Side-chain substitutions in a minibinder against bacterial phosphate acetyltransferase

The target is a bacterial phosphate acetyltransferase with the sequence: MATVAPKNAVMERVWSMARKGQKRIVLPETEDERTLQAAEMIEKANLGRVILLGKEDEVRRKAKEAGANIDNIPVIDPEKYEKFEEYAQKLLEIRKGKIASIDDARNLLKNYLYFGVTMVKLDDADGMVAGAVNTSADVERPAFQIIKTAPGISIASAYFAMIVPDCPYGEKGFFLYADSGGHPNPTAEELADIAITTCMTMKNIFGVEEPRAAMLSYSTKGSASHPIVDKVIEATKIANKKRPDLLIDGELQGDAALVPEIGRKKAPGSPVAGRANILIFPDLNAGNIAYKLTERLAKAEAYGPLLQGLDKPVNDLSRGCKATDIVNVAAIVAVKAMVPYGKRD

The starting minibinder has the sequence: MEERLKEKFKEILESPNIDENFLRQVFFYALWLIYRAEEAGGEEGEEIKEFLDGFVDFLRENKDYLLAASGSPNSKELLDKVLEYSEEFKRQ

Modelled complex:
């Protein structure tokens, strides 16, 4: 179990960046053998510095039973942590009006998910990965309550990292697909914020120096007229006003977004048309159809949905994940922790 | 449920590929609505809470269909938690 390698060139870049950061990643689900195995793998791959939560003797015993060497990995028991009372006071302040007493705050901090998120909020850790034995709801609820969204982000959203084999478009077949993140029909402002956030994800996590986001529609630069087109046009205007430094353009049909000669013909002068590496879908339905069709028809690798937009990185997992999935998500979290999420200027 | 809300939620039922990942996104949105209602407070918070109540009622009314379509026990546990958190928020 000692050596793990990145699965593809995209993840190789993510791992390379994570190694530079030396970020502290909380793995709170120490009752799970996969989590303990991943802790060893992360440390050996030098992807970050793992912090485990639990009673030290129990965690070290379970690691031995799982065949995971965690001898050099710190184990924090929340109830014995030197800052436990400070954490309770801070949680009471953060949750003003929603937590009735300091004793309620203390009780919440006995939940390892709440404790780990509080560590991240207060800069005693840089990110958290959980969800191997807890639901996504259990993981993300404290993240929303305590960490909250990054300044200037109006909606949390999700993306899929798509790797299309033998594809000349995008970043040699690498794309980010993003949509409403569960909102069936986002507003123009929400869609603009999704596009901005996805550009930062593309650059900051995946190392693509020039994100180029196409705001997708069945219309290209006025070729059709309809309220659903109007939404995409407005979203493009909002995104360009908020972040004129980012290459975000639309409304564009898929072929105009991807194919150089079509982009030059249908959207002359566009800095994105014909060269998009990010595809922004106008709603949940469009995004779901597109990613599923791409995955099956193009035999693409699809990673997601991956949450974006939190002020500090907390990522969930599938309950059916493998230890190697935990390692890869931890590398992504480590990279997220190295850079500001979104630009405010 | 208001006619406007029914139309917005109908898109979920008409999705051609309801699976666990699709439902995770839908349930993330429900968690987002709880968060937004709590943060806004006041009149804005009550408006978001009303929308959330409609969305939760929609999920509850269509639970068996959504879970059967997804084919995953993880979807049931996640939905149950989202409904639990929504009820907890209502009591506050």
């Amino acid at each position: 179990m000692a050596t793990v390698a990145p699965k593809n060139a995209v993840m190789e870049r993510v791992w390379s960046m994570a190694r530079k950061g030396q970020k502290r990643i909380v793995l709170p689900e120490t009752e799970d053998e996969r989590t303990l195995q991943a802790a060893e793998m992360i440390e050996k791959a030098n992807l970050g510095r793992v912090i485990l939560l639990g009673k030290e003797d129990e965690v070290r015993r379970k690691a031995k039973e799982a065949g995971a060497n965690i001898d050099n990995i710190p184990v924090i028991d929340p109830e014995k942590y030197e800052k436990f009372e400070e954490y309770a006071q801070k949680l009471l302040e953060i949750r003003k009006g929603k937590i009735a007493s300091i004793d309620d705050a203390r009780n919440l901090l006995k939940n390892y998910l709440y404790f780990g998120v509080t560590m991240v909020k207060l800069d005693d850790a840089d990110g958290m990965v959980a969800g191997a034995v807890n639901t996504s709801a259990d993981v993300e609820r404290p993240a929303f309550q305590i960490i909250k969204t990054a300044p200037g982000i109006s909606i949390a959203s999700a993306y899929f990292a798509m790797i299309v084999p033998d594809c000349p478009y995008g970043e040699k077949g690498f794309f980010l697909y993003a949509d409403s993140g569960g909102h069936p029909n986002p507003t123009a402002e929400e869609l603009a914020d999704i596009a901005i956030t996805t550009c930062m994800t593309m650059k900051n996590i995946f190392g693509v120096e020039e994100p180029r986001a196409a705001m997708l529609s069945y219309s290209t630069k006025g070729s059709a007229s309809h309220p659903i087109v109007d939404k995409v046009i407005e979203a493009t205007k909002i995104a360009n006003k908020k972040r004129p430094d980012l290459l975000i353009d639309g409304e564009l049909q898929g072929d105009a977004a991807l194919v150089p000669e079509i982009g030059r013909k249908k959207a002359p002068g566009s800095p994105v048309a014909g060269r998009a590496n990010i595809l922004i879908f106008p709603d949940l339905n469009a995004g779901n159809i597109a990613y599923k069709l791409t995955e099956r028809l193009a035999k693409a690798e699809a990673y997601g949905p991956l949450l974006q937009g939190l002020d500090k990185p907390v990522n969930d997992l599938s309950r059916g994940c493998k230890a190697t999935d935990i390692v890869n998500v931890a590398a992504i979290v480590a990279v997220k922790a190295m850079v500001p999420y979104g630009k405010r200027d | 449920m208001e006619e406007r809300l029914k139309e917005k939620f109908k898109e979920i039922l008409e999705s051609p590929n309801i699976d666990e990942n699709f439902l995770r996104q839908v349930f993330f949105y429900a968690l987002w609505l709880i968060y937004r209602a709590e943060e806004a407070g006041g009149e804005e918070g009550e408006e978001i809470k009303e929308f959330l109540d409609g969305f939760v009622d929609f999920l509850r009314e269509n639970k068996d269909y959504l879970l059967a379509a997804s084919g995953s026990p993880n979807s049931k546990e996640l939905l149950d938690k989202v409904l639990e958190y929504s009820e907890e928020f209502k009591r506050q």

All structures and effects on binding described here come from computational prediction, and none from laboratory measurement.

1. The E38R variant is predicted to associate with the target far less readily than the starting design, which remains the current lead. Glu38, in the binder's second helix, forms a salt bridge with target Arg95, whereas the variant yields no reliable model of the complex. Charge reversal plausibly turns that attraction into repulsion.

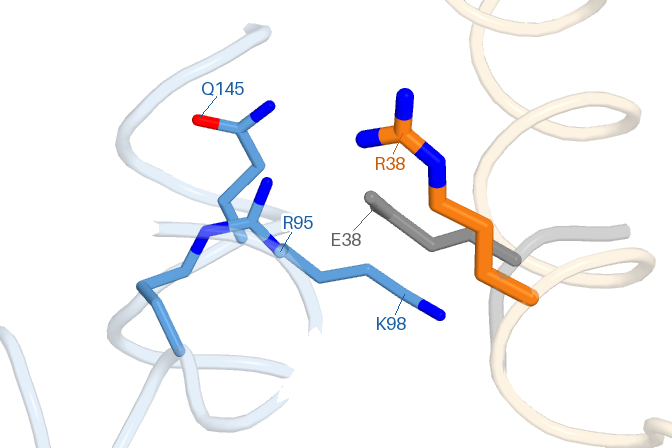
Close-up of E38R, with the old side chain in gray, the new one in orange, and target Arg95, Lys98 and Gln145 in blue. Throughout, dashed lines are the polar contacts of just the one model drawn; only those that persist from model to model count as bonds in the text.

2. Between the current lead and the E11V variant, the better predicted binder is the variant, by a wide margin. Glu11, in the binder's first helix, has no stable target contact, but valine rests against target Pro184 and Asn285. Binder Phe28 and Trp32 also gain contact with target Phe144 and His183, respectively. A small nonpolar group probably suits the proline ring better than a carboxylate does. E11V is carried forward.

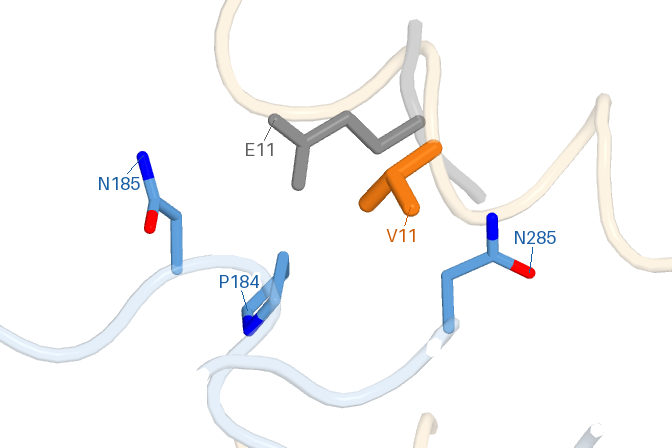
E11V beside target Pro184, Asn185 and Asn285.

3. It would seem that L78N leaves predicted affinity about where it was. Leu78, in the binder's fourth helix, lies against target Ser136 and Ala137; asparagine instead meets Thr135 and hydrogen-bonds to the Ala137 backbone. Binder Glu38 gains a salt bridge with target Arg141, while some packing elsewhere disappears. These changes may offset one another, and the lead is unchanged.

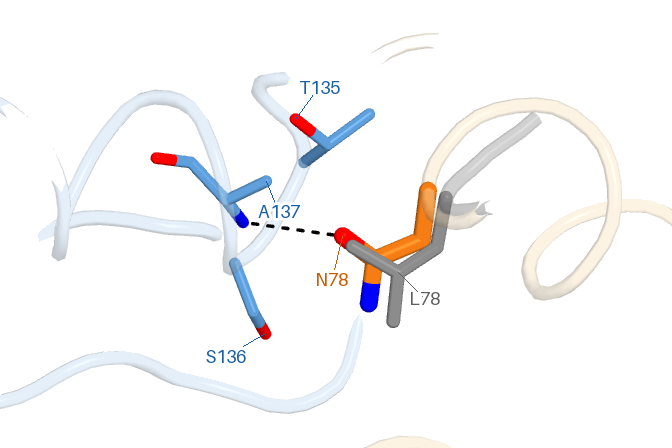
L78N with target Thr135, Ser136 and Ala137.

4. With E39D in place, the target is predicted to be engaged less well than by the current lead. Glu39, in the binder's second helix, packs and forms a salt bridge with target Lys148, which aspartate scarcely reaches. Binder Tyr35 also loses its hydrogen bonds to target Thr149. Since the charge is conserved, side-chain length appears to matter, and glutamate stays.

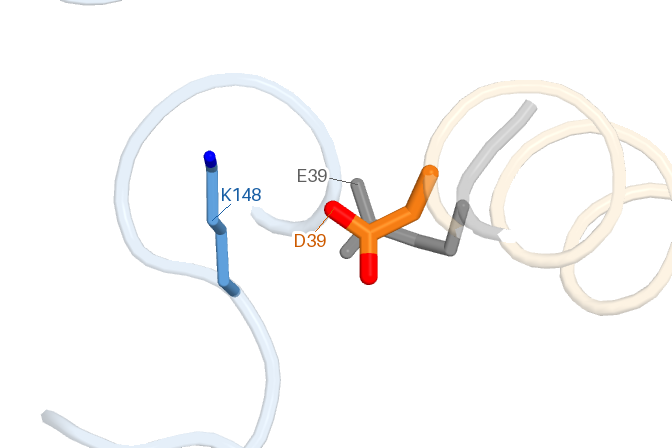
E39D next to target Lys148.

5. If we introduce F22P, we see far looser predicted binding. Phe22, early in the binder's second helix, sits against target Leu284 and Asn288; with proline, the binder cannot be placed with confidence. Proline removes the aromatic surface and may also distort the helix, and this trial cannot separate the two effects. Phenylalanine is retained.

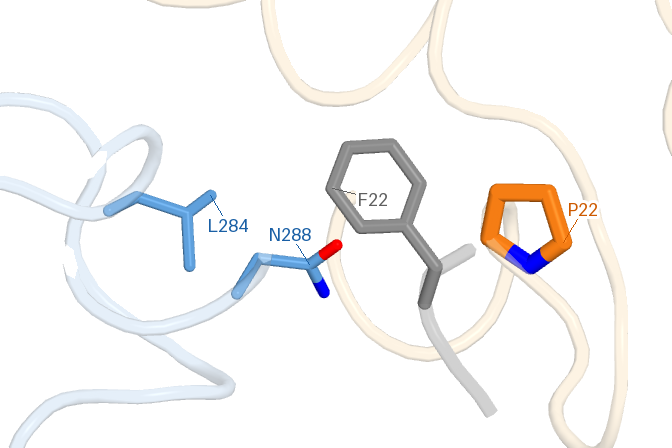
F22P with target Leu284 and Asn288.

6. Relative to the current lead, Y85M is predicted to disfavor complex formation. Tyr85, in the binder's fourth helix, packs against target Ala137 and Arg141 and hydrogen-bonds to Asp138. Methionine keeps the packing without the hydrogen bond, and binder Trp32 loses contact with target His183. A flexible chain may be a poor replacement for the rigid phenol, so tyrosine stays.

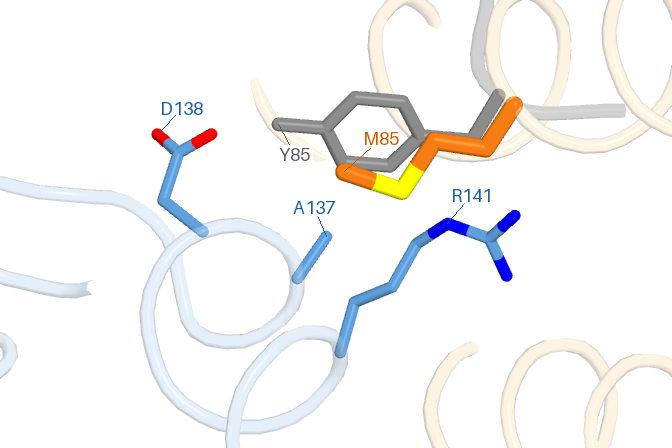
Y85M among target Ala137, Asp138 and Arg141.

7. The W32R variant is expected to associate less readily than the current lead. Trp32, in the binder's second helix, covers target Phe144, Thr149, Ser154, Ile155, Ala156 and His183. Arginine keeps only Phe144 of these and adds a hydrogen bond to the target's Gly181 backbone, while binder Tyr35 loses its hydrogen bonds to target Thr149. The broad indole seems better suited to this largely uncharged site and is kept.

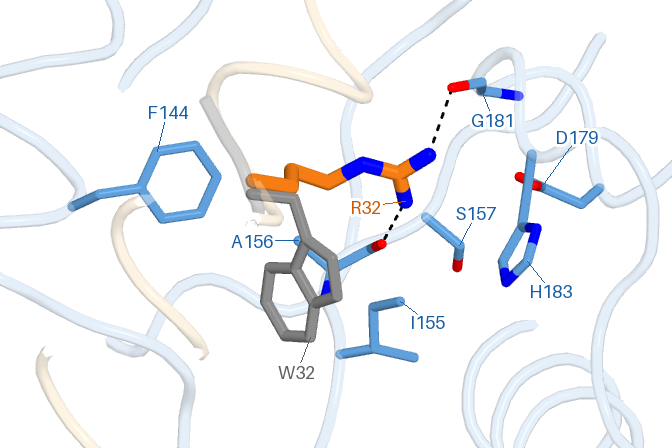
W32R with nearby target residues, including Phe144, Ile155, Ala156, Gly181 and His183.

8. Of the current lead and the I34E variant, the better binder in the predictions is the variant. Ile34, in the binder's second helix, makes no lasting target contact, whereas glutamate forms a salt bridge with target Arg141. The gain probably comes from adding a complementary charge without giving up an existing contact. I34E joins E11V in the lead.

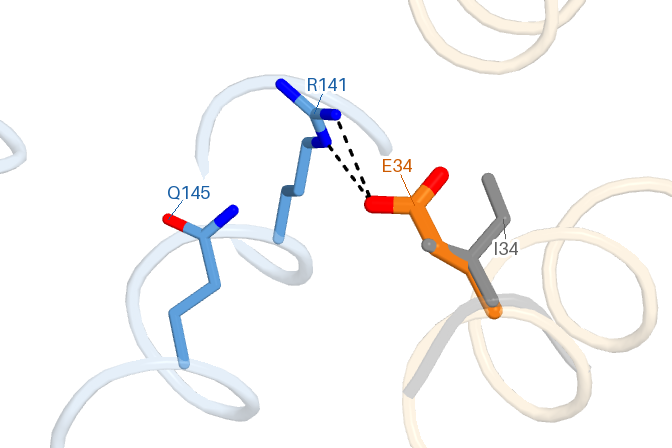
I34E beside target Arg141 and Gln145.

9. L78D appears to leave computed affinity higher than that of the current lead. The binder's fourth helix exchanges leucine's packing against target Ser136 and Ala137 for a salt bridge with Arg319. Asparagine, similar in size but neutral, brings no gain in trial 3, which suggests that the negative charge is responsible, although that variant also lacks I34E. L78D is carried forward.

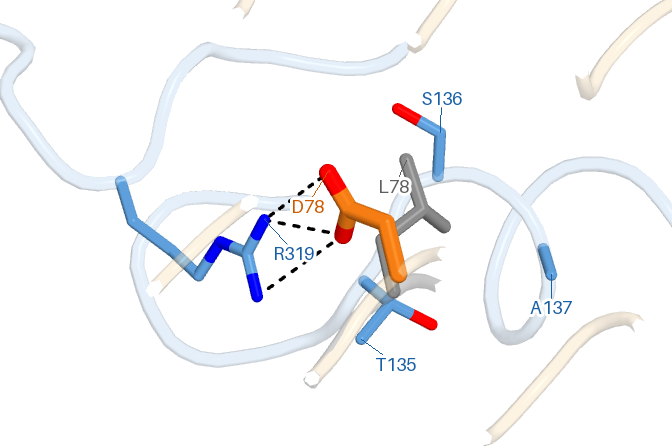
L78D with target Thr135, Ser136, Ala137 and Arg319.

10. With Q25R in place, the modelled target is engaged about as well as by the current lead. Gln25, in the binder's second helix, touches target Gly181 and Pro305. Arginine preserves both contacts and adds salt bridges with target Glu140 and Asp316. The cost of stripping water from these charges may cancel their attraction, and glutamine is retained.

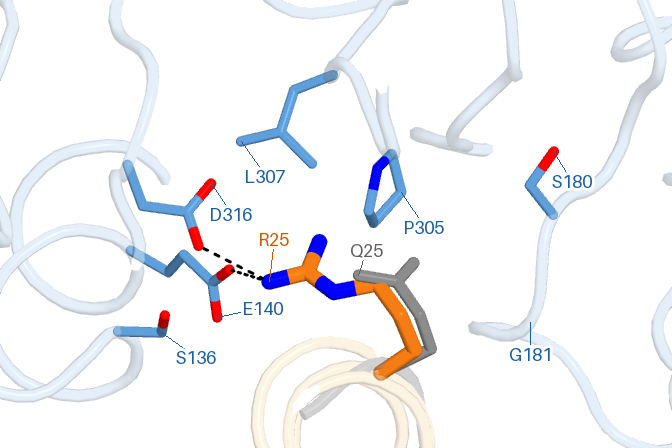
Q25R among target residues including Glu140, Gly181, Pro305 and Asp316.

11. If we introduce N17Y, predicted binding holds steady. Asn17, in the loop after the binder's first helix, leans on target Lys292, and tyrosine extends that contact to Ile289. The extra surface apparently contributes little, and the substitution is not adopted.

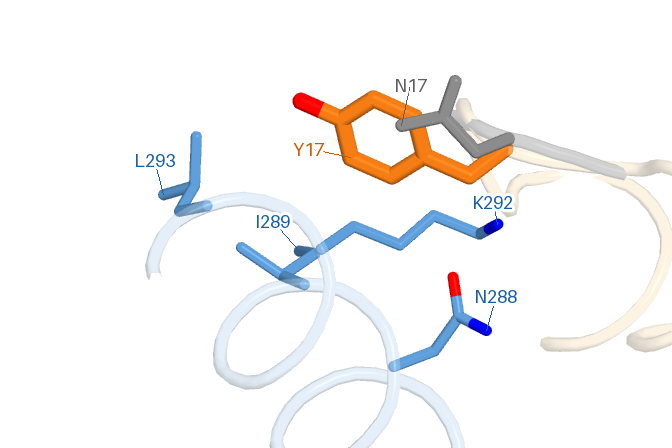
N17Y near target Asn288, Ile289, Lys292 and Leu293.

12. Compared with the current lead, Q92F strongly disfavors complex formation in the predictions. The binder's terminal Gln92 only grazes target Lys98, and phenylalanine finds no stable partner. Contacts shift elsewhere: binder Arg24 loses a hydrogen bond to target Ser136, for example, while binder Glu20 gains one to target Ser318. The contacts do not readily explain so large an effect. Glutamine stays.

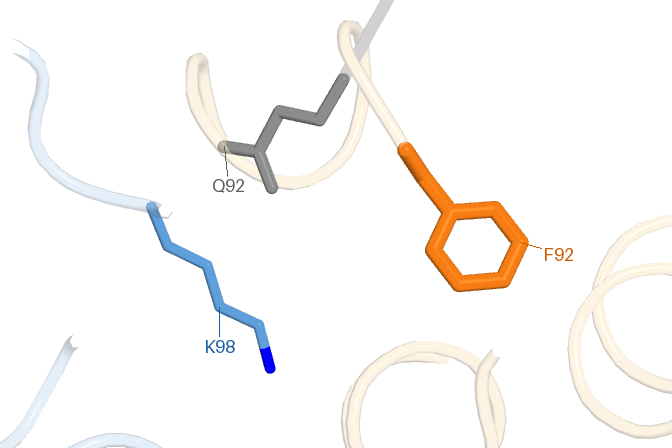
Q92F shown with target Lys98.

13. The Y85H variant is computed to associate less readily than the current lead. Histidine preserves tyrosine's packing against target Ala137 and Arg141 and its hydrogen bond to Asp138, and adds hydrogen bonding to Arg141. However, binder Ile12, Pro16 and Phe28 lose packing contacts. Taken with Y85M, this suggests that the hydrogen bond alone is insufficient and that tyrosine's larger ring helps to seat the binder. The lead is unchanged.

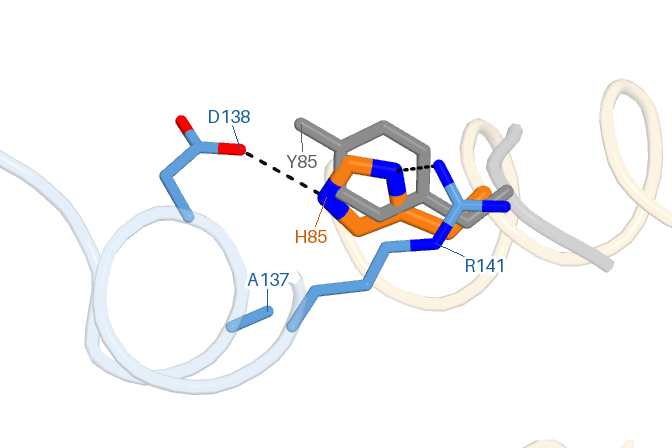
Y85H with target Ala137, Asp138 and Arg141.

14. Between the current lead and the N17S variant, neither is clearly the better predicted binder. Serine touches target Lys292 from the binder's loop, as asparagine does. With both smaller and larger residues tolerated, this position seems permissive, and asparagine remains.

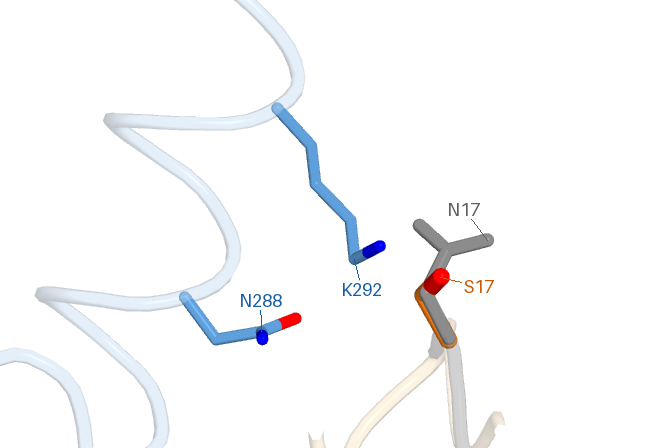
N17S beside target Asn288 and Lys292.

15. It would seem that V11I leaves modelled affinity much as it is. In the current lead, Val11 of the first helix contacts target Pro184, whereas isoleucine lies against Asp283 and Asn285. Either branched nonpolar residue apparently serves, so direct contact with the proline may not be essential at this position. Valine is kept.

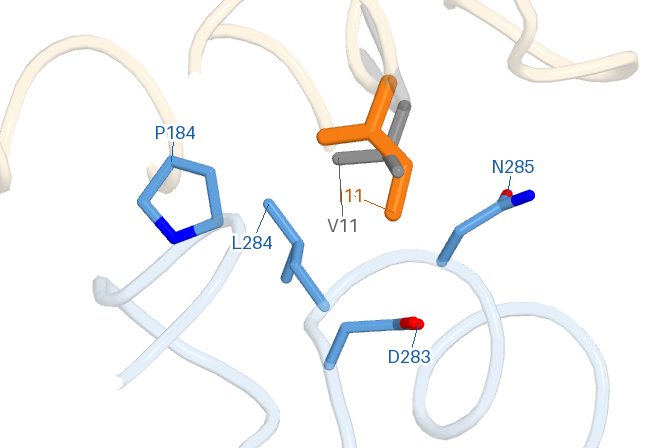
V11I with target Pro184, Asp283, Leu284 and Asn285.

16. With R36K in place, the target is expected to be engaged about as well as by the current lead. Arg36, in the binder's second helix, forms a salt bridge with target Glu190, while lysine makes no persistent contact. That bridge therefore seems to add little, though the lead retains arginine.

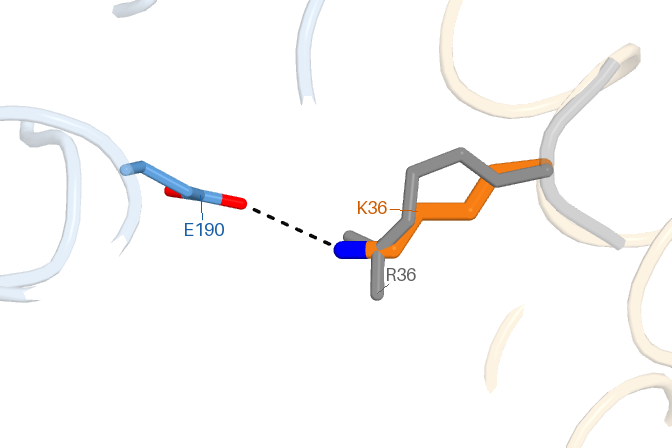
R36K shown with target Glu190.

17. If we introduce K8I, we see tighter predicted binding. Lys8, in the binder's first helix, only brushes target Asn185, but isoleucine packs against Pro184. Binder Arg4 also gains contact with target Thr187 and a salt bridge with Glu190, and binder Val11 meets target Asn185. A more nonpolar face probably lets the helix settle against this target loop. K8I is carried forward.

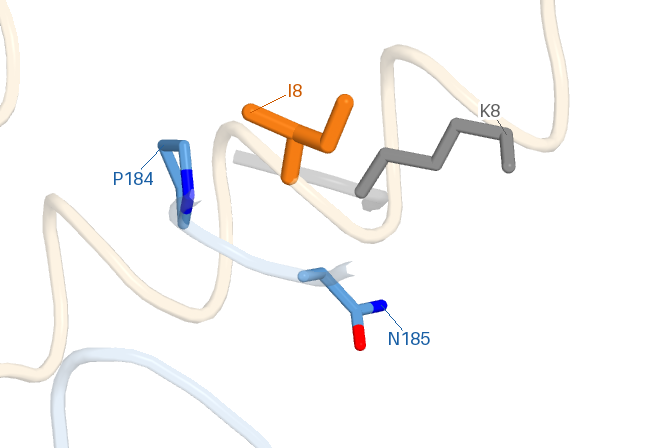
K8I beside target Pro184 and Asn185.

The best design overall is K8I+E11V+I34E+L78D, which has a confidently modelled interface and is predicted to bind far better than the starting design. Its sequence is: MEERLKEIFKVILESPNIDENFLRQVFFYALWLEYRAEEAGGEEGEEIKEFLDGFVDFLRENKDYLLAASGSPNSKEDLDKVLEYSEEFKRQ

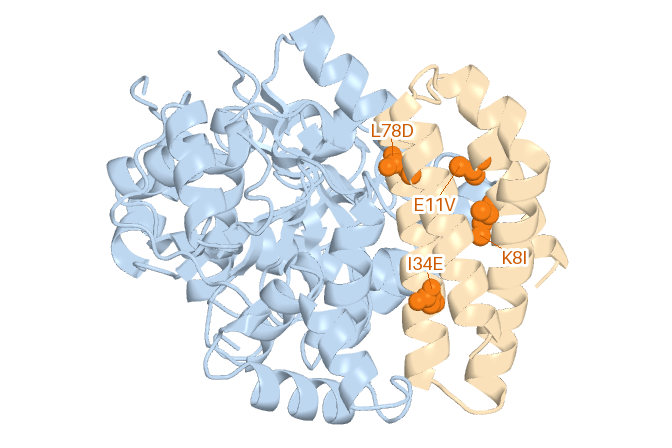
The whole final complex, with the target in pale blue, the binder in pale orange, and side chains that differ from the start as orange spheres.

Against this target, the predictions favor an interface built on aromatic side chains: binder Phe22 against target Leu284 and Asn288, binder Trp32 in the site around target Phe144 and Ile155, and binder Tyr85 against target Ala137, Asp138 and Arg141. They also favor branched nonpolar residues at binder positions 8 and 11, facing the target surface around Pro184.

Around this packing, the predictions favor acidic side chains able to reach the target's basic ones. Binder Glu34, Glu38, Glu39 and Asp78 pair with target Arg141, Arg95, Lys148 and Arg319, respectively. Not every salt bridge counts, since adding them at binder position 25 or removing one at position 36 leaves predicted binding about the same, as does varying the size of residue 17. The changes to avoid in the binder are charge reversal at position 38, a shorter acid at 39, proline at 22, arginine at 32, methionine or histidine at 85 and, for reasons that remain unclear, phenylalanine at 92.